Engineer: The target is an acyl carrier protein from Streptomyces, and the binder is a nanobody.

Target sequence: MSTPAPKFQDRMLQLLAEQLDLDAEELRPEQTFRELGVDSLALVELVVAVENDLDLEFPAELDGVSRESTLGEACSALEALAVPGRTPAGPAGGEARVEG

Starting nanobody: EVQLVESGGGLVQAGGSLRLSCAASGFAVSDHLMTWYRQAPGKEREWVAAIDDDGILYYADSVKGRFTISRDNSKNTVYLQMNSLKPEDTAVYYCNVNIEPSPNTVGLYWGQGTQVTVSS

A model of the two together, with the target as the first chain:
């Protein structure tokens, strides 16, 4: 039961627009990162920004994400790869005592 | 396979200096974008400095003139020389590499981080 969230794409595009100093309406899902002038550093920054904003963690290898990806393709790939990321002292550390 | 190990962090007085190292294995540091990020307690991870595969250097405004990124290809290591340190530089510093392990896949690999604490 896949539940892709429209808010994931909206937030990613908003973050990218902020990073590129554009209005969000200037971005279209069919555009590629290369077409928008996104280089390798800018792509790293986008991934980190998404992790920060949505409290997520991505695996190292982002299948379906490259500078040749469209924004829509990359958004779908990232959403599929994402896991909740910010639990450093969570289930393994602090909450292991409450299992039972 | 791809591995990054940061070192060189520690406690230093404001105005002091530290040099961080990022020892890499599984790839050549000269072939890829290498980036330093940092994360202070309660804050978002932020970009600090980068060196690309052409050797072009990039710095965040907050560290320009104080920090220098470099690499030593023979040791497969990237460095961050941090001078004129301020308490706001206190953070865990992370090394990152961007590589493409296959077509249409970008890989972003992170080290475990090294703590830098700048006391006033």
């Amino acid at each position: 039961m896949s539940t892709p969230a429209p808010k994931f794409q909206d937030r990613m595009l908003q973050l990218l627009a902020e990073q590129l100093d554009l209005d969000a309406e200037e971005l279209r899902p069919e555009q590629t990162f290369r077409e928008l002038g996104v280089d390798s550093l800018a792509l790293v920054e986008l991934v980190v920004a998404v992790e920060n904003d949505l409290d997520l963690e991505f695996p190292a290898e982002l299948d379906g994400v490259s500078r040749e990806s469209t924004l829509g393709e990359a958004c779908s790939a990232l959403e599929a790869l994402a896991v909740p990321g910010r639990t450093p002292a969570g289930p393994a550390g602090g909450e292991a005592r409450v299992e039972g | 396979e791809v591995q990054l190990v940061e070192s060189g962090g520690g406690l230093v007085q404001a105005g002091g200096s530290l040099r961080l190292s990022c020892a890499a294995s599984g790839f050549a540091v000269s072939d890829h974008l290498m980036t330093w990020y940092r994360q202070a307690p309660g804050k978002e991870r932020e970009w600090v400095a980068a060196i690309d595969d052409d050797g072009i250097l990039y710095y965040a405004d907050s560290v320009k003139g104080r920090f220098t990124i470099s690499r030593d290809n023979s040791k497969n290591t990237v460095y961050l020389q941090m001078n004129s340190l301020k308490p706001e530089d206190t953070a865990v510093y992370y090394c990152n590499v961007n590589i493409e392990p296959s077509p249409n896949t970008v890989g972003l690999y992170w080290g475990q981080g090294t703590q830098v604490t700048v006391s006033s």

Where does it sit?

Analyst: Against a helical surface bearing the target's Leu41, Val44 and Val47, and the loop from Ala60 to Ser66. Structures and binding changes here are all predicted, not measured. Numbering is sequential along each chain; edited residues are the binder's, and their partners the target's.

Engineer: In CDR3, Asn104 makes backbone hydrogen bonds with Gly64 and Val65, Thr105 hydrogen-bonds to Asp63, and Tyr109 to Glu61. How would you classify p.Asn104Ile, p.Thr105Asp and p.Tyr109Phe together?

Analyst: Strongly detrimental to predicted affinity. Those bonds disappear, and although Asp105 bonds to Gly64's backbone, it sits near the like-charged Asp63. Repulsion may contribute, but no edit is isolated.

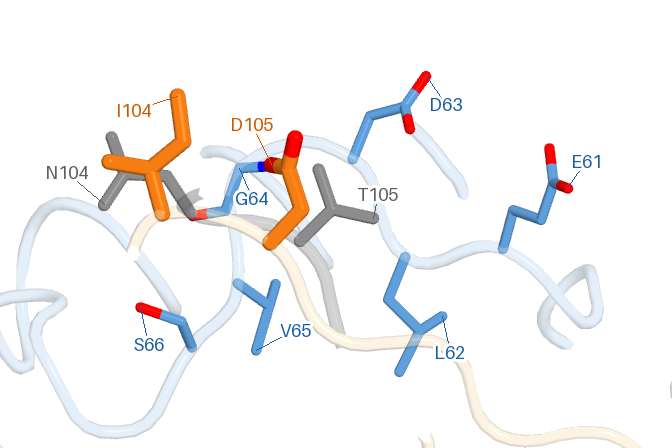
Close-up of p.Thr105Asp and p.Asn104Ile near Asp63 and Val65, with old side chains gray, new ones orange and target residues blue. Here and below, any dashes link polar atoms that lie close in one sampled model; the description keeps to bonds found in a majority of the models.

Engineer: CDR1's Leu33 rests on Ser40 and Leu41. How does p.Leu33Tyr affect recognition?

Analyst: Predicted recognition suffers. Tyrosine keeps only Leu41, so a flat ring probably fits less well.

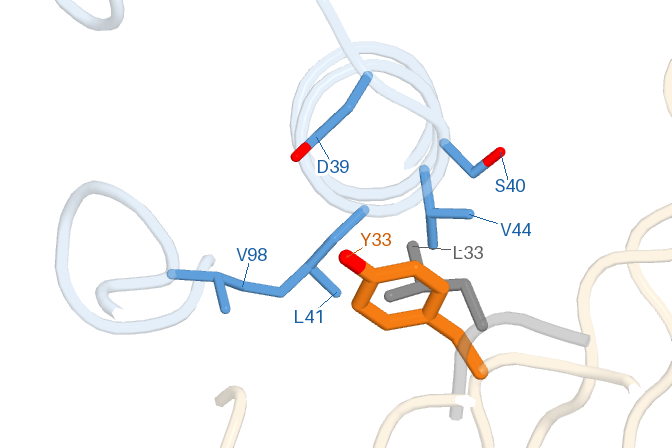
The p.Leu33Tyr edit beside Ser40 and Leu41.

Engineer: Val106 packs against Leu43, Leu62 and Val65. What about p.Val106His, with p.Asn104Ser at the backbone-bonded position?

Analyst: Negative, heavily so in the prediction. No reliable binding arrangement emerges. Polar histidine may suit those hydrophobic neighbours poorly.

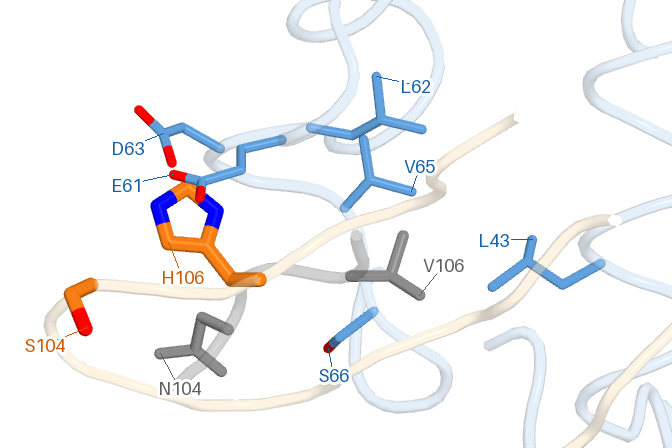
The p.Val106His and p.Asn104Ser variant, laid onto the earlier pose, near Leu43 and Val65.

Engineer: Back at Leu33, on Ser40 and Leu41, will p.Leu33Ile bind worse?

Analyst: Yes, it is expected to. Isoleucine only grazes both, perhaps because it branches closer to the backbone.

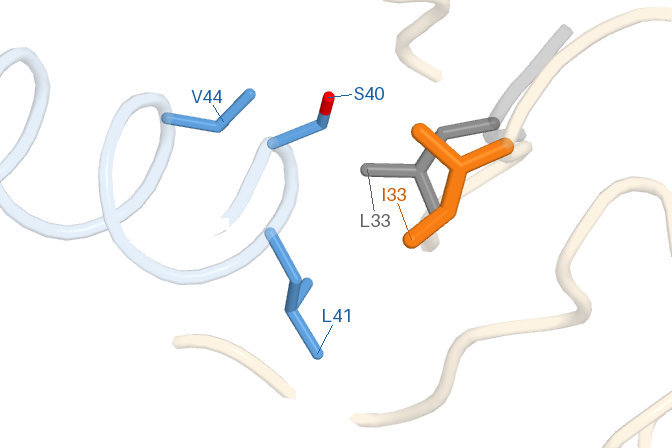
The p.Leu33Ile edit beside Ser40 and Leu41.

Engineer: Val106 has its hydrophobic cluster, and Tyr109 lies on Ala60 and Glu61. Is the candidate with p.Val106Ile and p.Tyr109Trp stronger?

Analyst: Yes, predicted stronger, and it becomes the current lead. Ile106 keeps the same partners and its backbone bonds to Leu62 and Val65. Trp109 gives up the Glu61 hydrogen bond but reaches Pro91. Added nonpolar surface at either position could explain it.

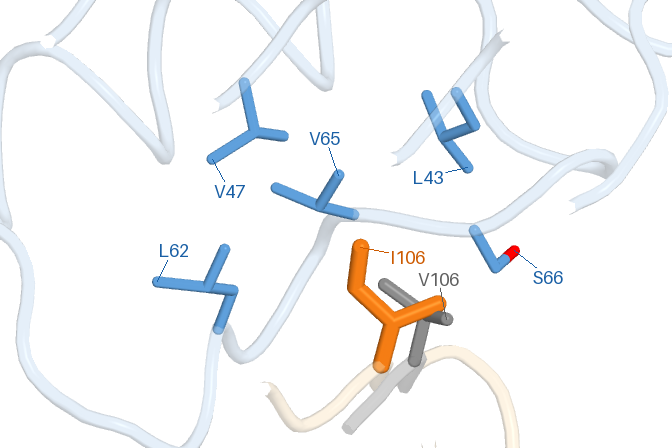
The p.Val106Ile edit among Leu43, Leu62 and Val65.

Engineer: CDR3's Leu108 touches Val44 and Val47, and its backbone bonds to Ala60. How does p.Leu108Tyr classify?

Analyst: Strongly detrimental, as modelled. Tyrosine bonds to Val44's backbone and touches Leu62, but leaves Val47, while the binder's Asn98 loses Val44. The ring may disturb the packing.

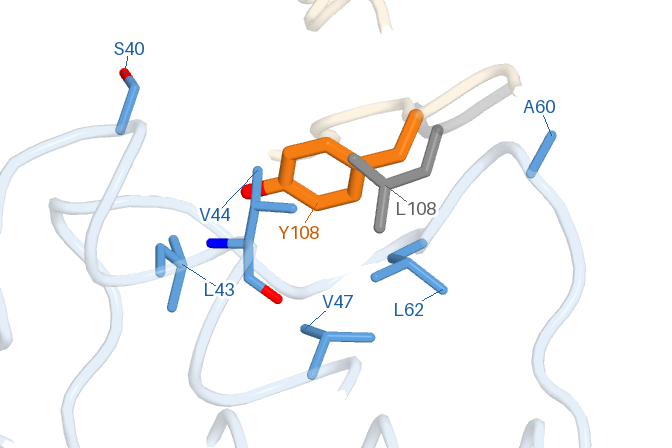
The p.Leu108Tyr edit near Val44, Val47 and Leu62.

Engineer: CDR1's Thr35 grazes Leu41, CDR3's Gly107 grazes Ala60 and Glu61, and Asn104 bonds through its backbone. What do p.Thr35Phe, p.Asn104Gln and p.Gly107Arg do to recognition?

Analyst: It suffers badly in the prediction. Gln104 keeps the bonds, Phe35 meets Leu41 and Val44, and Arg107 meets Ala60 and Glu61. Yet the binder's Ala50, Pro101 and Thr105 lose contacts, suggesting the added bulk displaces neighbours.

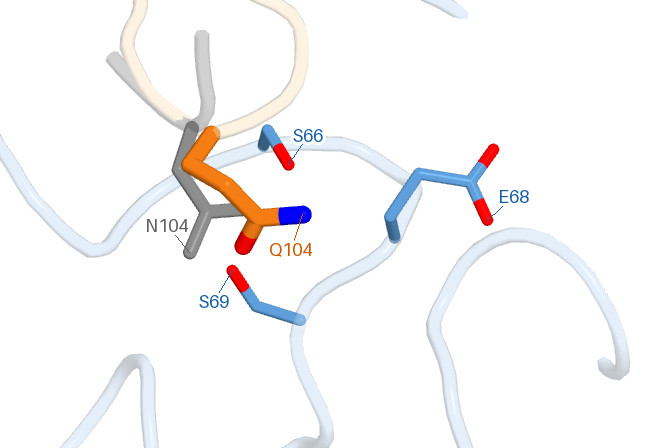
The p.Asn104Gln edit near Ser66 and Glu68.

Engineer: Leu108 sits on Val44 and Val47. Your word for p.Leu108Val?

Analyst: Negative, with a large predicted loss and no dependable pose. Valine is hydrophobic too, so shape probably matters.

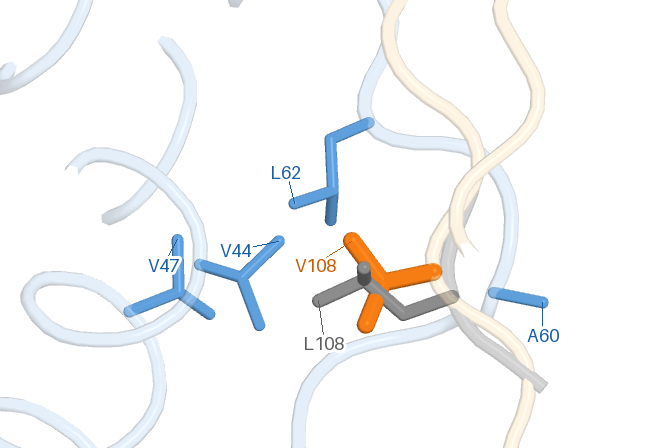
The p.Leu108Val edit near Val44 and Val47.

Engineer: Trp109 covers Ala60, Glu61 and Pro91. Does p.Trp109Phe bind worse?

Analyst: Yes, computed binding is worse. Phenylalanine keeps only Ala60, though the lost contacts may not be the whole explanation.

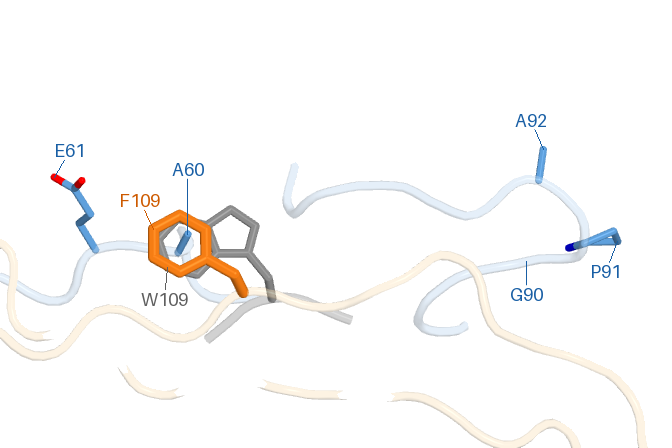
The p.Trp109Phe edit near Ala60, Glu61 and Pro91.

Engineer: With Leu108 on the valines and Trp109 on Ala60, is p.Leu108Trp plus p.Trp109His stronger?

Analyst: No, it is predicted far weaker, and its placement is uncertain. Tryptophan may be too large at 108, though the edits aren't separated.

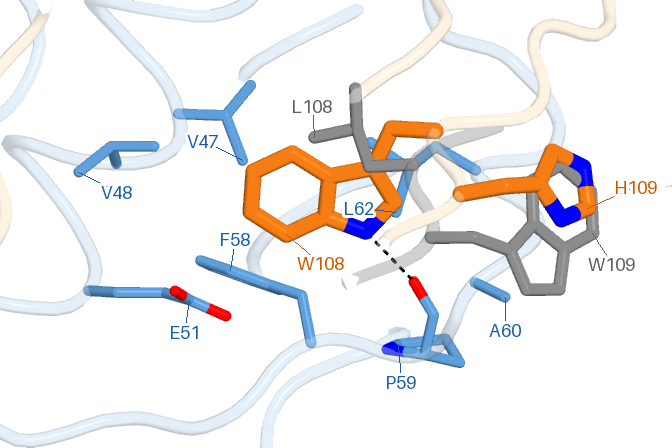
The p.Leu108Trp and p.Trp109His edits near Val47 and Ala60.

Engineer: CDR3's Asn96 brushes Val44, Thr105 bonds to Asp63, and Leu108 meets the valines. Can you classify p.Asn96Ser, p.Thr105Val and p.Leu108Gln?

Analyst: Severely detrimental to predicted binding, with no trustworthy pose. Valine lacks threonine's hydroxyl, and glutamine brings polarity to a greasy patch; either could matter.

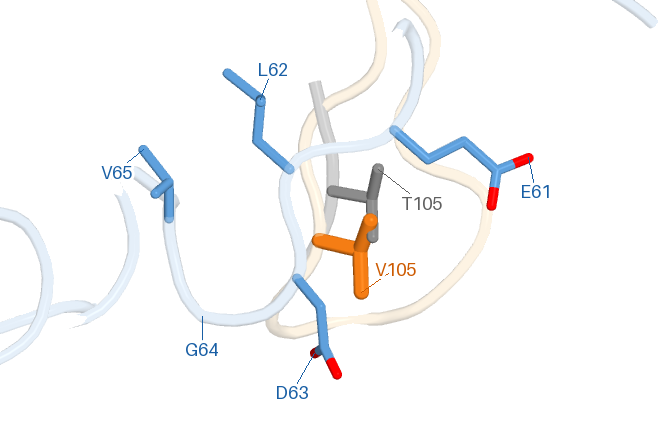
The p.Thr105Val edit near Leu62 and Asp63.

Engineer: I wonder how recognition responds to p.Leu108Phe, against Val44 and Val47.

Analyst: Modelled recognition falls sharply. The ring touches both, plus Leu43 and Leu62, but the binder's framework Tyr37 loses Val44. Extra contacts apparently don't guarantee a fit.

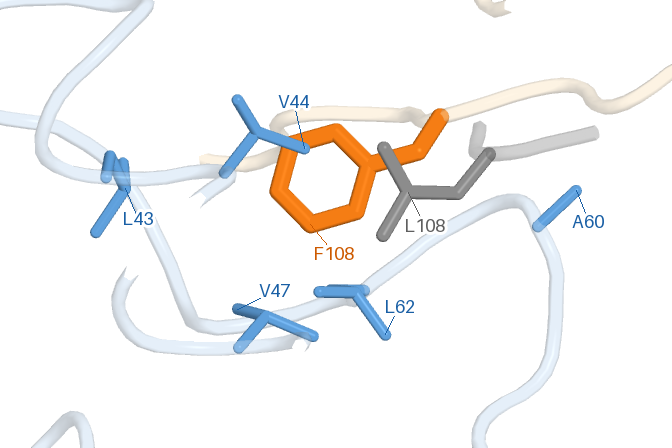
The p.Leu108Phe edit among Leu43, Val44, Val47 and Leu62.

Engineer: And p.Leu108Thr, facing the same valines?

Analyst: Negative. The predicted drop is large and the pose unresolved. Threonine shares valine's short, early-branching shape, probably a poor match here.

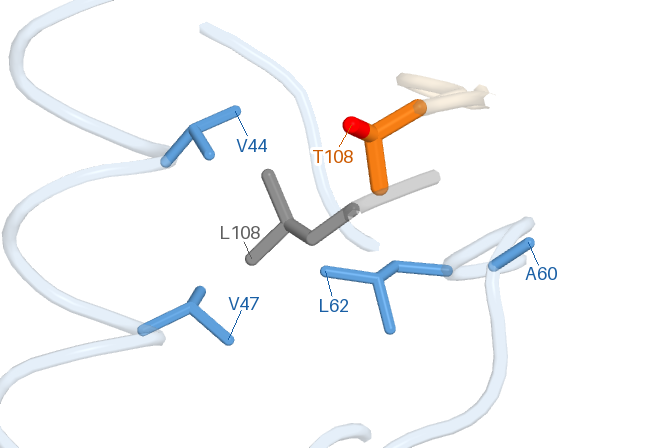
The p.Leu108Thr edit near Val44 and Val47.

Engineer: Asn104 bonds to Gly64 and Val65, and Trp109 spans Ala60, Glu61 and Pro91. Will p.Asn104Ser with p.Trp109His bind worse?

Analyst: No, about equally in the prediction, so the current lead stays. Ser104 keeps the backbone bonds, while His109 merely skims Ala60. Contacts don't explain why this holds up when Phe109 doesn't. It does cast suspicion on His106 and Trp108 in the earlier pairs.

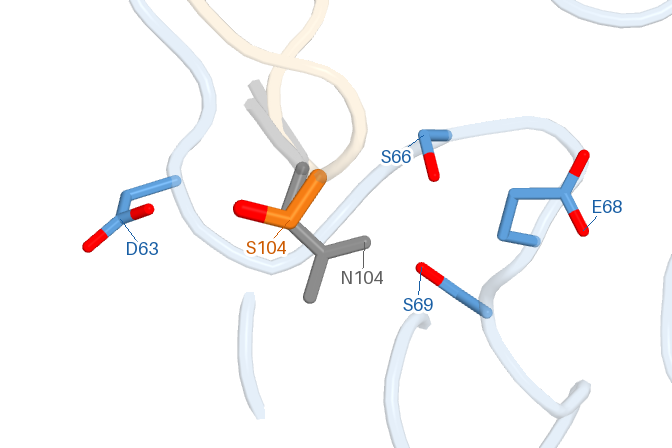
The p.Asn104Ser edit near Asp63 and Ser66.

Engineer: Gly107 hardly reaches Ala60 and Glu61. Is p.Gly107Ala stronger?

Analyst: Yes, predicted stronger, making it the current lead. Alanine settles against Glu61, although the binder's Pro101 and Trp109 lose that contact. Its methyl may fill a small gap or stiffen the loop.

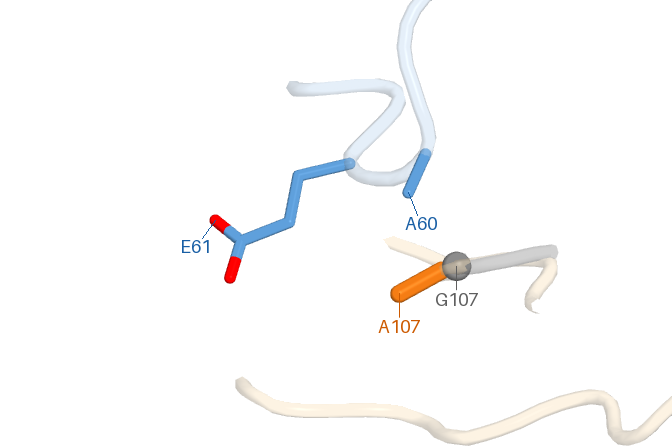
The p.Gly107Ala edit beside Ala60 and Glu61.

Engineer: Leu33 touches Ser40 and Leu41, and Trp109 now just Ala60. How do you classify p.Leu33Trp with p.Trp109Leu?

Analyst: Strongly detrimental, as computed. Leu109 scarcely meets Ala60, and Trp33 keeps only Leu41, which the binder's Trp47, Ala50 and Tyr58 all lose. The bulky ring may crowd them out.

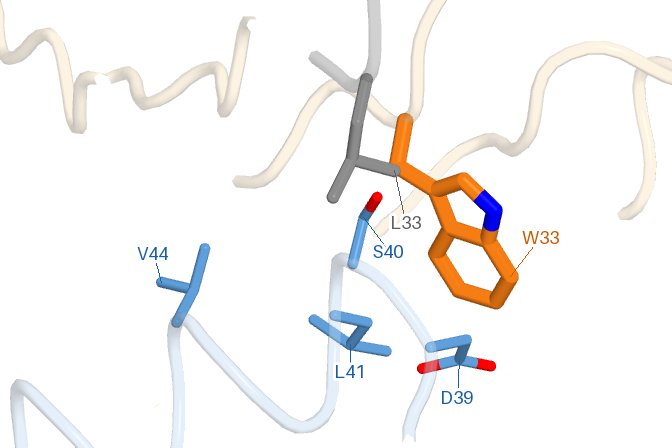
The p.Leu33Trp edit near Ser40 and Leu41.

Engineer: Given Asn104's bonds to Gly64 and Val65, how does p.Asn104Val affect recognition?

Analyst: Predicted recognition looks essentially the same, and the current lead stands. The bonds persist, presumably because they need only the backbone.

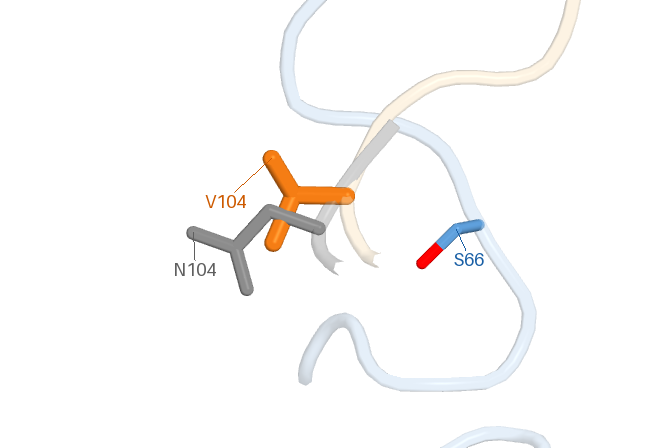
The p.Asn104Val edit near Ser66.

Engineer: CDR2's Tyr58 touches Leu41, CDR3's Asn98 touches Val44, and Asn104 pairs with the target loop. A verdict on p.Tyr58Lys, p.Asn98Met and p.Asn104Thr?

Analyst: Positive in the prediction, so all three enter the current lead. Lys58 keeps Leu41 and forms a salt bridge with Asp39, Met98 covers Ser40 and Val44, and Thr104 retains the backbone bonds. Charge pairing and nonpolar packing may both help, but neither is isolated.

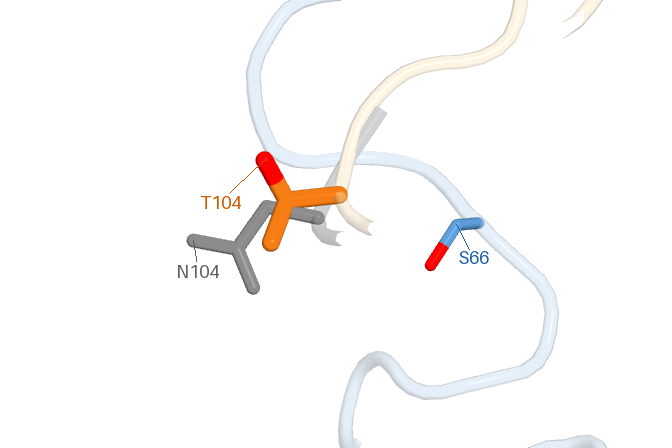
The p.Asn104Thr edit near Ser66.

Engineer: Leu108 now contacts Val44, Val47 and Leu62. Will p.Leu108Ser bind worse?

Analyst: Yes, predicted binding is worse. Serine keeps the backbone bond to Ala60 but loses the packing, probably the cause. The loss is milder than with other substitutions here, though against a different lead.

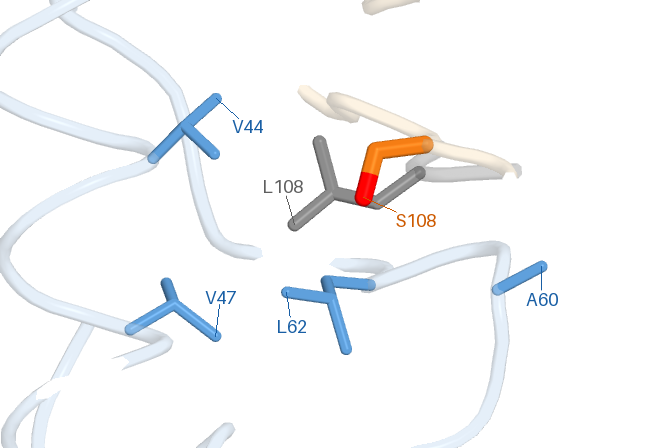
The p.Leu108Ser edit near Val44, Val47 and Leu62.

Engineer: Which design is best overall?

Analyst: The current lead, carrying p.Tyr58Lys, p.Asn98Met, p.Asn104Thr, p.Val106Ile, p.Gly107Ala and p.Tyr109Trp. It is predicted to bind far better than the start, with a confidently modelled interface.

Final sequence: EVQLVESGGGLVQAGGSLRLSCAASGFAVSDHLMTWYRQAPGKEREWVAAIDDDGILKYADSVKGRFTISRDNSKNTVYLQMNSLKPEDTAVYYCNVMIEPSPTTIALWWGQGTQVTVSS

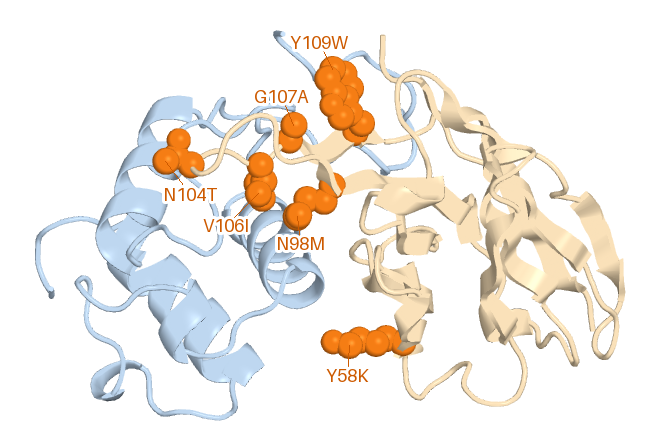
The whole final complex, target pale blue and binder pale orange, with side chains that differ from the start as orange spheres.

Engineer: So what does this target want?

Analyst: The predictions favor a CDR3 that pairs its backbone with the target loop at binder positions 104, 106 and 108, while packing aliphatic side chains against the hydrophobic surface. Position 108 wants leucine against Val44, Val47 and Leu62, and Ile106 suits Leu43, Leu62 and Val65. Position 107 favors a small alanine, while 104 tolerates several small residues. Tryptophan beats phenylalanine at 109, for unclear reasons.

Around the target's Leu41, the predictions favor keeping the binder's Leu33. Lys58 facing Asp39 and Met98 over Val44 look useful, though they are only tested together. Avoid rings or early branching at 33 and 108, and polar residues at 108. On the weaker evidence of combined edits, also avoid histidine at 106, a negative charge beside Asp63, and added bulk at 35 and 107.